# Antibody contacts on a Bacillota DNA alkylation repair protein

A glutamate projects from a helix of the target, a DNA alkylation repair protein from Bacillota, and accepts hydrogen bonds from an asparagine and a histidine of the starting antibody Fv. All structures and binding changes here are computed, and none has been checked by experiment.

Target sequence: MTCNEIISQLQAMSSEKHKANVIKLGIPEENSIGVSTTEIRALAKKIEKSQDLAYELWQSGYHEARLLAVLLFDKKKTTLEEVDTLMSDVVSWDLCDHLCKNLIVKMKDFDQLITLWITSQHTYKNGALLR

Starting Fv: VH: QVQLQQSDAELVKPGASVKISCKASGYTFTFYNIHWVKQKPEQGLEWIGYIYPSNGNTKYNEKFKGKATLTADKSSSTAYMQLNSLTSEDSAVYFCKMSYGRYWGQGTTLTVSS VL: DIVMTQSQKFMSTSLGNRVSVTCKASQNVLNAVAWFQQKPGQSPKTLIYSADTRHSGVPDRFTGSGSGTDFTLTINNVQSEDLAEYFCQQTLYYPYTFGGGTKLEIK

Predicted complex (target, then binder):
Amino acid sequence: MTCNEIISQLQAMSSEKHKANVIKLGIPEENSIGVSTTEIRALAKKIEKSQDLAYELWQSGYHEARLLAVLLFDKKKTTLEEVDTLMSDVVSWDLCDHLCKNLIVKMKDFDQLITLWITSQHTYKNGALLR
Amino acid sequence: QVQLQQSDAELVKPGASVKISCKASGYTFTFYNIHWVKQKPEQGLEWIGYIYPSNGNTKYNEKFKGKATLTADKSSSTAYMQLNSLTSEDSAVYFCKMSYGRYWGQGTTLTVSS
Amino acid sequence: DIVMTQSQKFMSTSLGNRVSVTCKASQNVLNAVAWFQQKPGQSPKTLIYSADTRHSGVPDRFTGSGSGTDFTLTINNVQSEDLAEYFCQQTLYYPYTFGGGTKLEIK
């Protein structure tokens, strides 16, 4: 599946209830689709993991596309620099938690990220240490 | 086919500025950081910094703050490094590389000569 | 700044031999080390990242090992095209520093 096809499917899954929830997280309306995490996980199971596809989804700017992207990164191919860069883009605590639980803790380089982020002044990099 | 094509060699006078380009093709430019590296003959490699083209965020080696400025133009898939207040110590070959560690530009030779 | 030390500036070997290029970090860099090959007159290219992970298209005879402060690039069955300079780099702490390089000659 292409990024555009996936975004179209996410948009077709939209509900006003879930969109309101995303907006309450502080996500601008233009970056909010309104898809539950349950539906996002179900869609992820139909998609083969791919670094390129994950980056396309992440950089679309849609909150739900970023949640999906986290599930599509291959933990064996994802470097410490890449994760540090992704966390720099995070603007909500639910996405921070999601990235930590579904990718970061599964990486062999987890302890290295702790070392790097202990001294960071970035809110979400510091907050990830409490997870 | 991934390619990082750098601008041509430069011969400049001390005190001038130069802007070296690095045009990406064969992959999506915004996905990966673009790193810049200096190589002087007989002195090895020095990391200058990187830029994340998606949002323009940069990180610099403190040695090069004030000397180098990194920018990126998403519409042309091109990263730039401007070097200011040039001296003979800036004469080197400069490389760009993707953060996904495999691909390097061909290098741009800068010669600063009085 | 973290100093990456390649104690052997020059190495000489024969075709088919095994050679090990070493790199020592001035402090613990975990496994955040990359290895590069630069042939004469060419730009560098990446061989290894994350200490032991081979770049796609890199021959199996190149292997990386080590963690913490001591890292090794091993070249098995050395070929004539392996005539190059080899550099390590740590990628954990800014600035990302390189080793001084090791030039491999083939007799």
């Amino acid at each position: 599946m292409t990024c555009n096809e996936i975004i179209s499917q996410l948009q077709a899954m939209s509900s006003e209830k879930h969109k309101a929830n995303v907006i309450k997280l502080g996500i601008p309306e233009e970056n909010s689709i309104g898809v539950s995490t349950t539906e996002i996980r179900a869609l992820a199971k139909k998609i083969e993991k791919s670094q390129d596809l994950a980056y396309e989804l992440w950089q679309s700017g849609y909150h739900e596309a970023r949640l999906l992207a986290v599930l599509l990164f291959d933990k064996k191919k994802t470097t410490l620099e890449e994760v540090d860069t992704l966390m720099s883009d995070v603007v909500s605590w639910d996405l921070c938690d999601h990235l930590c639980k579904n990718l970061i803790v599964k990486m062999k380089d987890f302890d290295q990220l702790i070392t790097l982020w202990i001294t960071s002044q970035h809110t979400y990099k510091n907050g990830a240490l409490l997870r | 086919q991934v390619q990082l094509q750098q601008s041509d060699a430069e011969l400049v006078k001390p005190g001038a500025s130069v802007k070296i380009s690095c045009k990406a093709s064969g992959y999506t430019f915004t996905f990966y950081n673009i790193h810049w590296v200096k190589q002087k003959p007989e002195q090895g490699l020095e990391w200058i910094g990187y830029i994340y083209p998606s949002n323009g965020n940069t990180k610099y080696n403190e040695k090069f703050k004030g000397k180098a400025t990194l920018t990126a133009d998403k519409s042309s898939s091109t990263a730039y490094m401007q070097l200011n207040s040039l001296t003979s110590e800036d004469s080197a070959v400069y490389f760009c590389k993707m953060s996904y560690g495999r691909y390097w530009g061909q290098g741009t030779t800068l010669t600063v000569s009085s | 700044d973290i100093v990456m030390t390649q104690s052997q500036k020059f190495m000489s070997t024969s075709l088919g031999n095994r050679v090990s290029v070493t790199c020592k970090a001035s402090q613990n860099v975990l496994n955040a080390v990359a290895w590069f090959q630069q042939k004469p007159g060419q730009s560098p290219k990446t061989l290894i990242y994350s200490a032991d992970t081979r770049h796609s298209g890199v021959p199996d005879r190149f292997t990386g090992s080590g963690s913490g402060t001591d890292f090794t690039l091993t070249i098995n069955n050395v070929q004539s095209e392996d005539l190059a300079e080899y550099f390590c780099q740590q990628t954990l702490y800014y600035p990302y520093t390189f080793g001084g390089g090791t030039k491999l000659e083939i007799k």

The prefixes H: and L: mark the binder's heavy and light chains, and unprefixed residues belong to the target. Numbering is sequential along each chain. Each candidate is made from and compared with the current lead, initially the starting Fv.

## CDR-H1 and CDR-H2 against the target helices

The candidate carrying H:N33I and L:Y96S is predicted to bind the target worse. In CDR-H1, H:Asn33 hydrogen-bonds to Glu81 and Thr85, which an isoleucine side chain cannot do, while L:Tyr96 in CDR-L3 only grazes Glu81. The candidate cannot be placed reliably on the target, and either swap could be responsible.

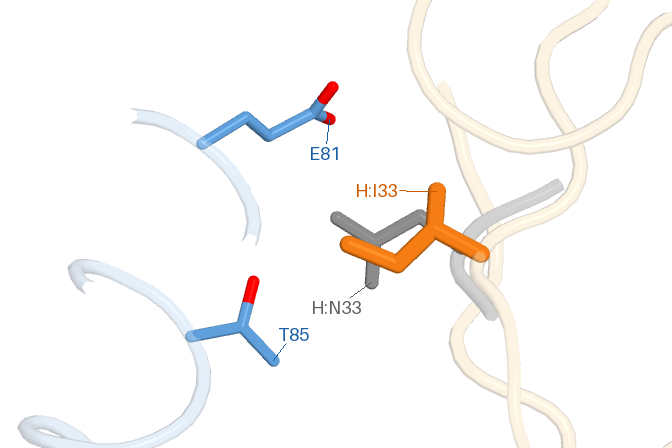
H:N33I beside Glu81 and Thr85, with the old side chain in gray, the new one in orange and target residues in blue. Dashes in these pictures mark polar contacts in a single prediction; the text follows the consensus of the predictions, so the two can differ.

Against the current lead, H:Y32S is predicted to make the Fv a poorer binder. The ring of H:Tyr32 in CDR-H1 rests against Tyr55. Serine is probably too small to replace that surface, although its own position is uncertain.

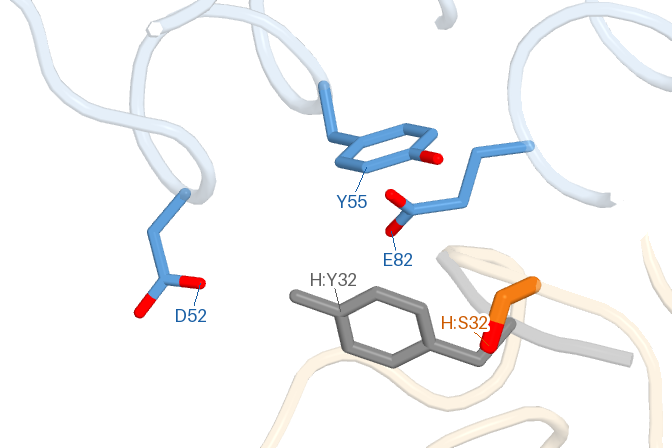
H:Y32S laid onto the earlier design's pose, with Asp52, Tyr55 and Glu82.

The pairing of H:Y52F and H:S54N is computed to be affinity-lowering. In CDR-H2, H:Tyr52 hydrogen-bonds to Gln59 and lies against Thr85, while H:Ser54 also touches Gln59. One swap removes a hydroxyl and the other enlarges a small side chain, but no dependable structure shows their effects.

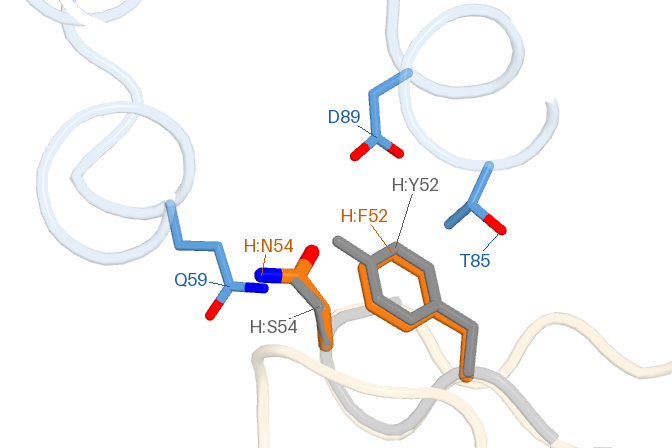
H:Y52F and H:S54N laid onto the earlier design's pose, with Gln59, Thr85 and Asp89.

With H:Y52F alone, predicted binding deteriorates versus the current lead. Phenylalanine keeps the ring that meets Thr85 but lacks the hydroxyl that bonds to Gln59. The new geometry is unresolved, yet so small a change suggests that the hydroxyl itself matters.

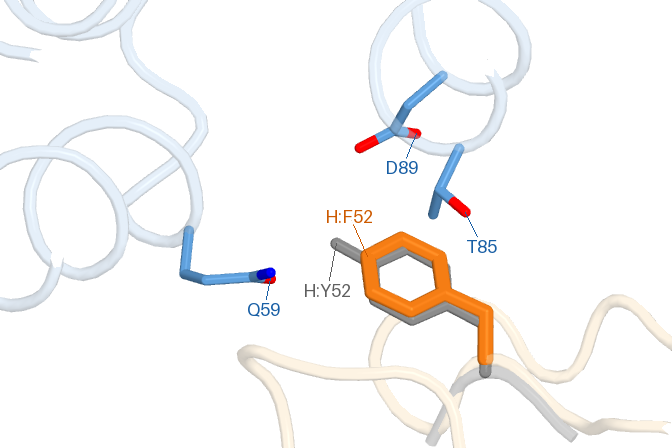
H:Y52F with Gln59, Thr85 and Asp89.

Relative to the current lead, H:F31S with H:Y52S is expected to disfavor complex formation. H:Phe31 in CDR-H1 covers Asp52, Tyr55, Glu56 and Gln59, so this candidate strips a contacting ring from each loop. Serine at H:52 offers a hydroxyl, but with far less reach than tyrosine. No clear binding mode emerges to apportion the loss.

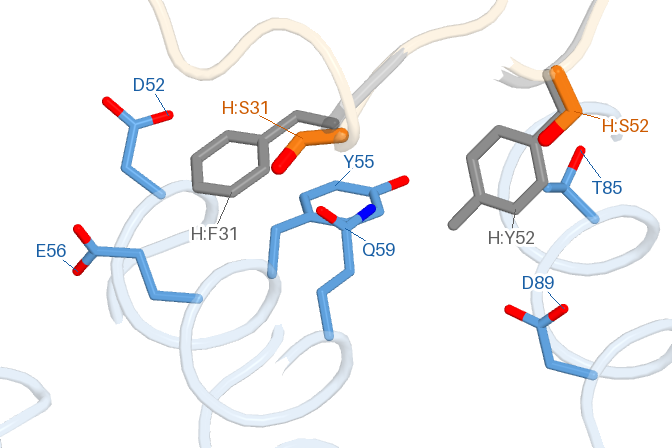
H:F31S and H:Y52S laid onto the earlier design's pose, with Asp52, Tyr55, Glu56, Gln59, Thr85 and Asp89.

Where H:Y52H is made, modelled affinity slips. Histidine is aromatic and can form hydrogen bonds, but its nitrogens lie closer to the backbone than the tyrosine hydroxyl does. It may fall short of Gln59, though its placement is too doubtful to tell.

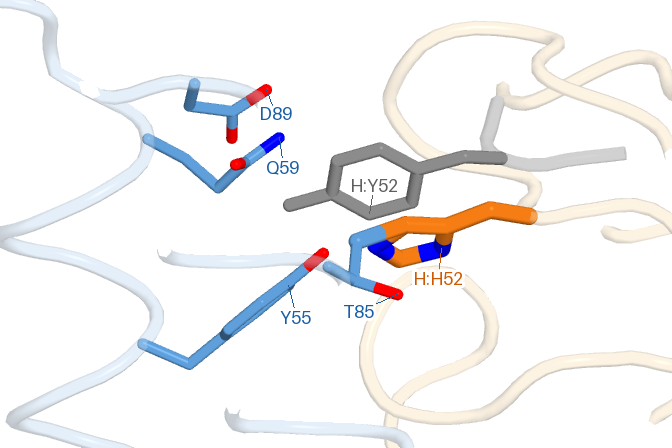
H:Y52H with Tyr55, Gln59, Thr85 and Asp89.

## CDR-L3 at Gln112 and CDR-H2 at Gln59

The L:L92V candidate is predicted to bind the target less well. L:Leu92 in CDR-L3 leans on Gln112. Valine is shorter and branches nearer the backbone, so it plausibly gives up contact without offering the glutamine a polar partner. Its own contacts remain undetermined.

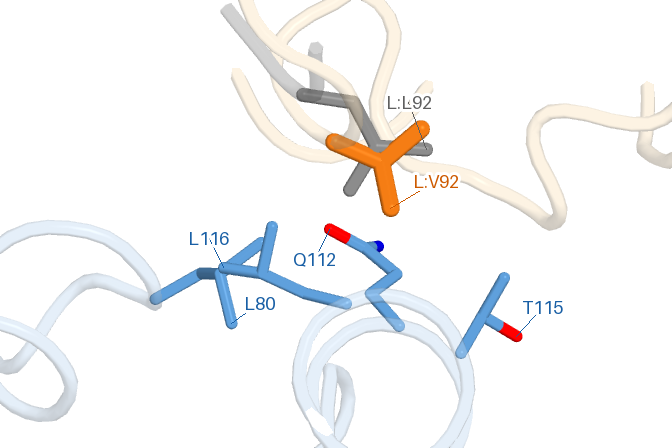
L:L92V with Leu80, Gln112, Thr115 and Leu116.

Against the current lead, H:Y52L is expected to yield a weaker binder. Leucine supplies hydrophobic bulk, but neither the flat ring that meets Thr85 nor the hydroxyl that meets Gln59. Without a trustworthy model, that explanation is an inference. The starting Fv remains the current lead.

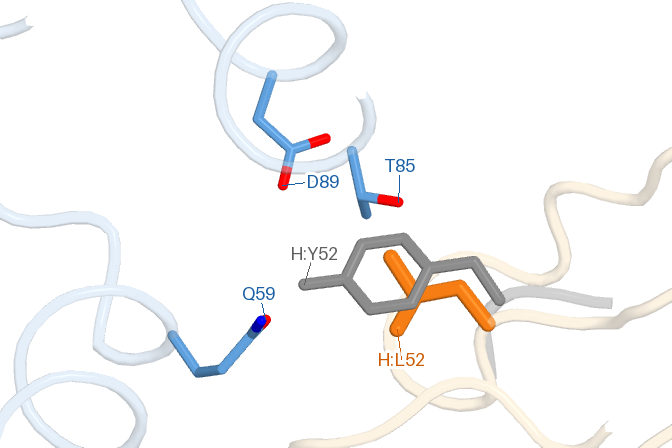
H:Y52L with Gln59, Thr85 and Asp89.

Candidate L:L92N is computed to be affinity-enhancing and becomes the current lead. Asparagine keeps leucine's contact with Gln112 and adds hydrogen bonding to it, including through the backbone. An amide apparently suits this glutamine better than a hydrocarbon does.

Nearby, L:Tyr93 shifts from Thr115 to Gln112, which loses its contact with L:Leu30 and its bond to L:Asn31. Farther away, Ser88 gains a bond to H:Asn55 and contact with H:Asn57.

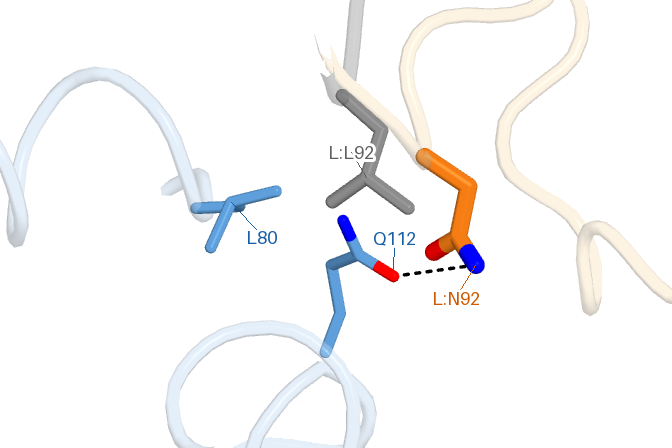
L:L92N with Leu80 and Gln112.

## The Glu81–Asp89 helix and the Lys108 loop

With H:K59R and L:A32N, predicted binding improves over the current lead, and both swaps are carried forward. Neither original residue engages the target steadily. H:Arg59 in CDR-H2 now forms a salt bridge with Asp84, despite sitting near the like charge of Lys125. In CDR-L1, L:Asn32 hydrogen-bonds to Lys108 and Asp109, as alanine's methyl cannot, and L:Asn31 gains a bond to Lys108. Either swap, or both, may supply the benefit.

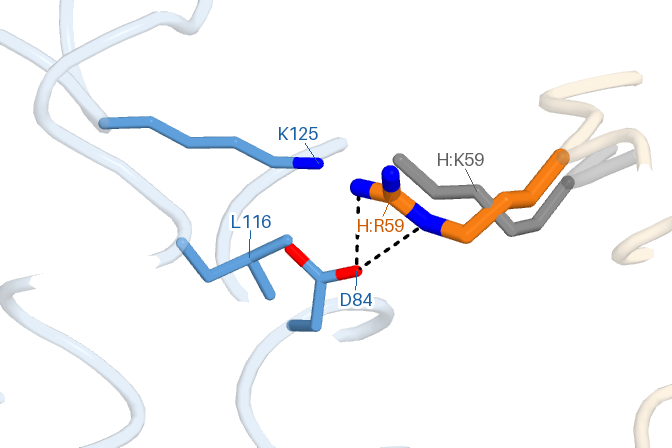
H:K59R with Asp84, Leu116 and Lys125.

Relative to the current lead, H:F31Y with H:N55S is predicted to disfavor the complex. H:Tyr31 touches Tyr55, Glu56 and Gln59 just as phenylalanine does. In CDR-H2, H:Asn55 hydrogen-bonds to Ser88 and Asp89, whereas the shorter serine merely brushes Asp89. H:Tyr52 settles against Asp89, but H:Thr30 loses a bond to Gln59 and H:Asn57 leaves Ser88. The serine looks the likelier cause, although it is not tested alone.

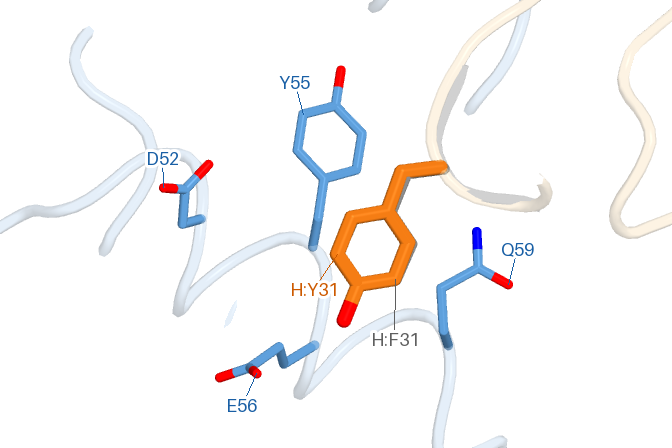
H:F31Y with Asp52, Tyr55, Glu56 and Gln59.

Where H:Y50L and L:Y93F are made, computed affinity falls sharply. Like the tyrosines they replace, H:Leu50 in CDR-H2 touches Glu81 and L:Phe93 in CDR-L3 touches Gln112. Elsewhere, L:Asn31 lets go of Lys108 and L:Asn92 loses its backbone bond to Gln112, while H:Ser99 gains a bond to Glu81. These shifts do not readily explain so large a drop or single out either swap.

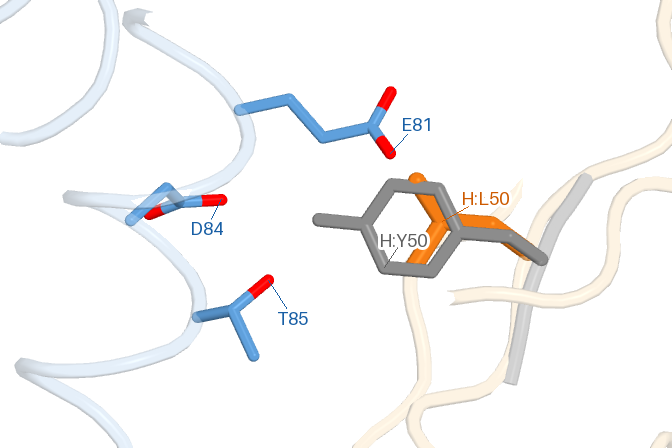
H:Y50L with Glu81, Asp84 and Thr85.

The candidate with H:Y52S alone is predicted to bind far worse. In the current lead, H:Tyr52 hydrogen-bonds to Gln59 and Asp89 while resting on Thr85. Serine presumably cannot span these residues, and the candidate has no well-defined arrangement on the target.

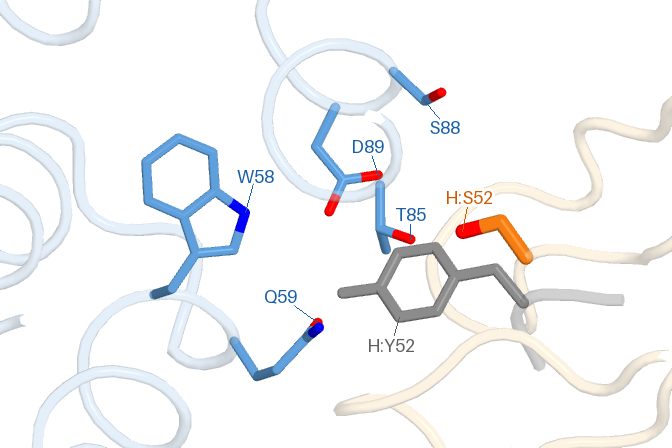
H:Y52S with Trp58, Gln59, Thr85, Ser88 and Asp89.

## The heavy chain around Asp52, Glu81 and Gln59

Against the current lead, H:F31R is predicted to make a far better binder, and the swap is kept. Phenylalanine lies against Tyr55, Glu56 and Gln59 without answering the local negative charge. Arginine retains the Tyr55 contact and forms a salt bridge with Asp52, which probably drives the gain.

Meanwhile, H:Tyr32 gives up a hydrogen bond to Asp52 and L:Tyr96 loses its packing against Glu81. L:Tyr93 reaches Leu116, and L:Asn92 bonds to Gln112 through its side chain in place of its backbone.

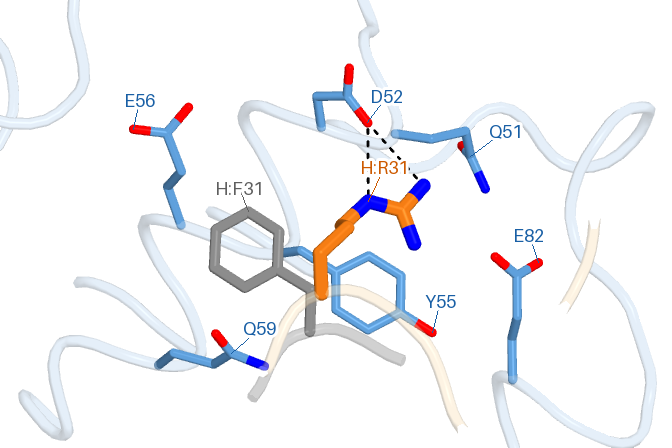
H:F31R with Gln51, Asp52, Tyr55, Glu56, Gln59 and Glu82.

The combination of H:H35Y and H:Y100H is modelled as roughly affinity-preserving and is not adopted. In CDR-H1, H:Tyr35 maintains histidine's hydrogen bond to Glu81 and adds packing there, and L:Tyr96 also closes on Glu81. In CDR-H3, H:Tyr100 bonds to Thr79 and touches Thr79 and Glu82, whereas histidine makes no lasting contact. Gain and loss may cancel.

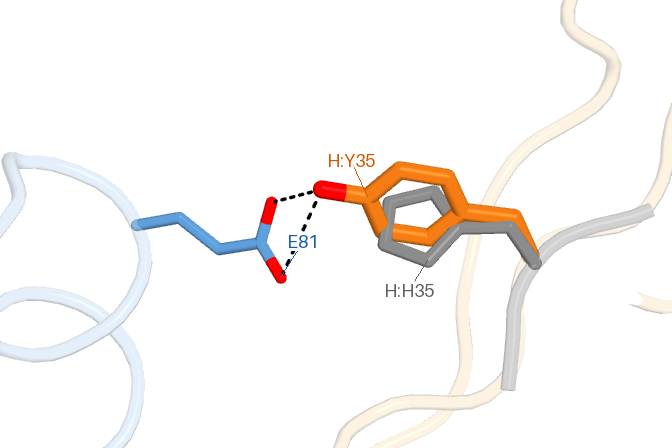
H:H35Y with Glu81.

With H:Y32E, computed binding weakens versus the current lead. H:Tyr32 now only skims Asp52, and glutamate finds no steady partner. New contacts from H:Tyr52 to Asp89 and from H:Asn55 to the Ser88 backbone do not compensate. Since serine also fares worse here, the ring may help support the loop, and an acid near Asp52 could add repulsion.

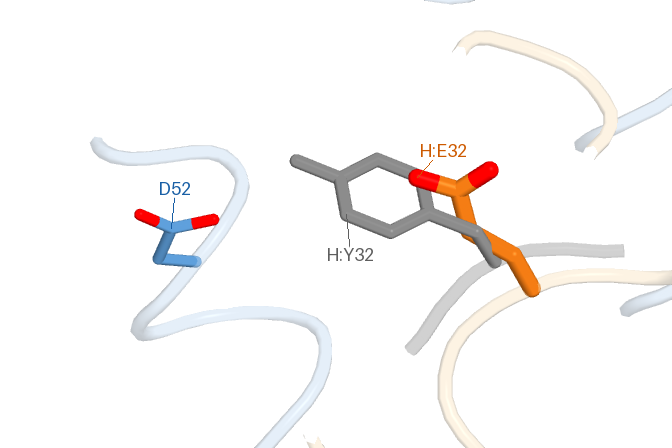
H:Y32E with Asp52.

Relative to the current lead, H:Y52M is expected to strongly disfavor complex formation. Methionine lies against Thr85 and Ser88 but loses tyrosine's hydrogen bonds to Gln59 and Asp89. The bonds from H:Thr30 to Gln59 and from H:Asn55 to Ser88 also disappear. As with the other replacements here, the likely deficit is a hydroxyl held at the end of a rigid ring.

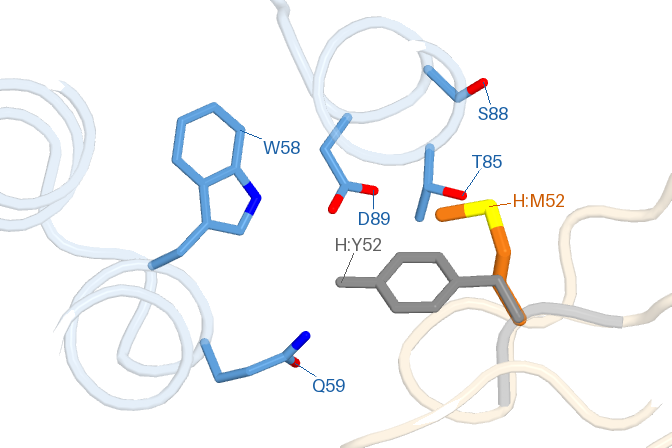
H:Y52M with Trp58, Gln59, Thr85, Ser88 and Asp89.

## The whole interface

The best design overall carries H:F31R, H:K59R, L:A32N and L:L92N. It is predicted to bind far better than the starting Fv, and its interface is modelled with confidence.

Final Fv: VH: QVQLQQSDAELVKPGASVKISCKASGYTFTRYNIHWVKQKPEQGLEWIGYIYPSNGNTRYNEKFKGKATLTADKSSSTAYMQLNSLTSEDSAVYFCKMSYGRYWGQGTTLTVSS VL: DIVMTQSQKFMSTSLGNRVSVTCKASQNVLNNVAWFQQKPGQSPKTLIYSADTRHSGVPDRFTGSGSGTDFTLTINNVQSEDLAEYFCQQTNYYPYTFGGGTKLEIK

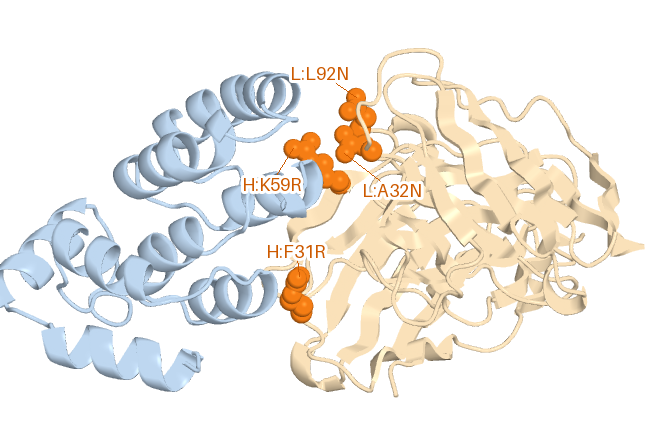
The final complex, with the target in pale blue, the binder in pale orange and side chains that differ from the start as orange spheres.

The predictions favor a binder that meets this largely acidic surface with well-placed positive charges and hydrogen-bonding groups. The clearest gains come from arginine at H:31, facing Asp52, and asparagine at L:92, facing Gln112. Arginine at H:59, facing Asp84, and asparagine at L:32, facing Lys108 and Asp109, are supported only as a pair.

The predictions also favor keeping tyrosine at H:52, where every replacement tried fares worse, and at H:32. Paired swaps give less direct support for asparagine at H:33 and H:55 and for tyrosine at H:50 and L:93. The changes to avoid are shrinking the heavy chain's contacting rings, exchanging hydrogen-bonding side chains for purely hydrophobic ones, and placing an acid beside Asp52.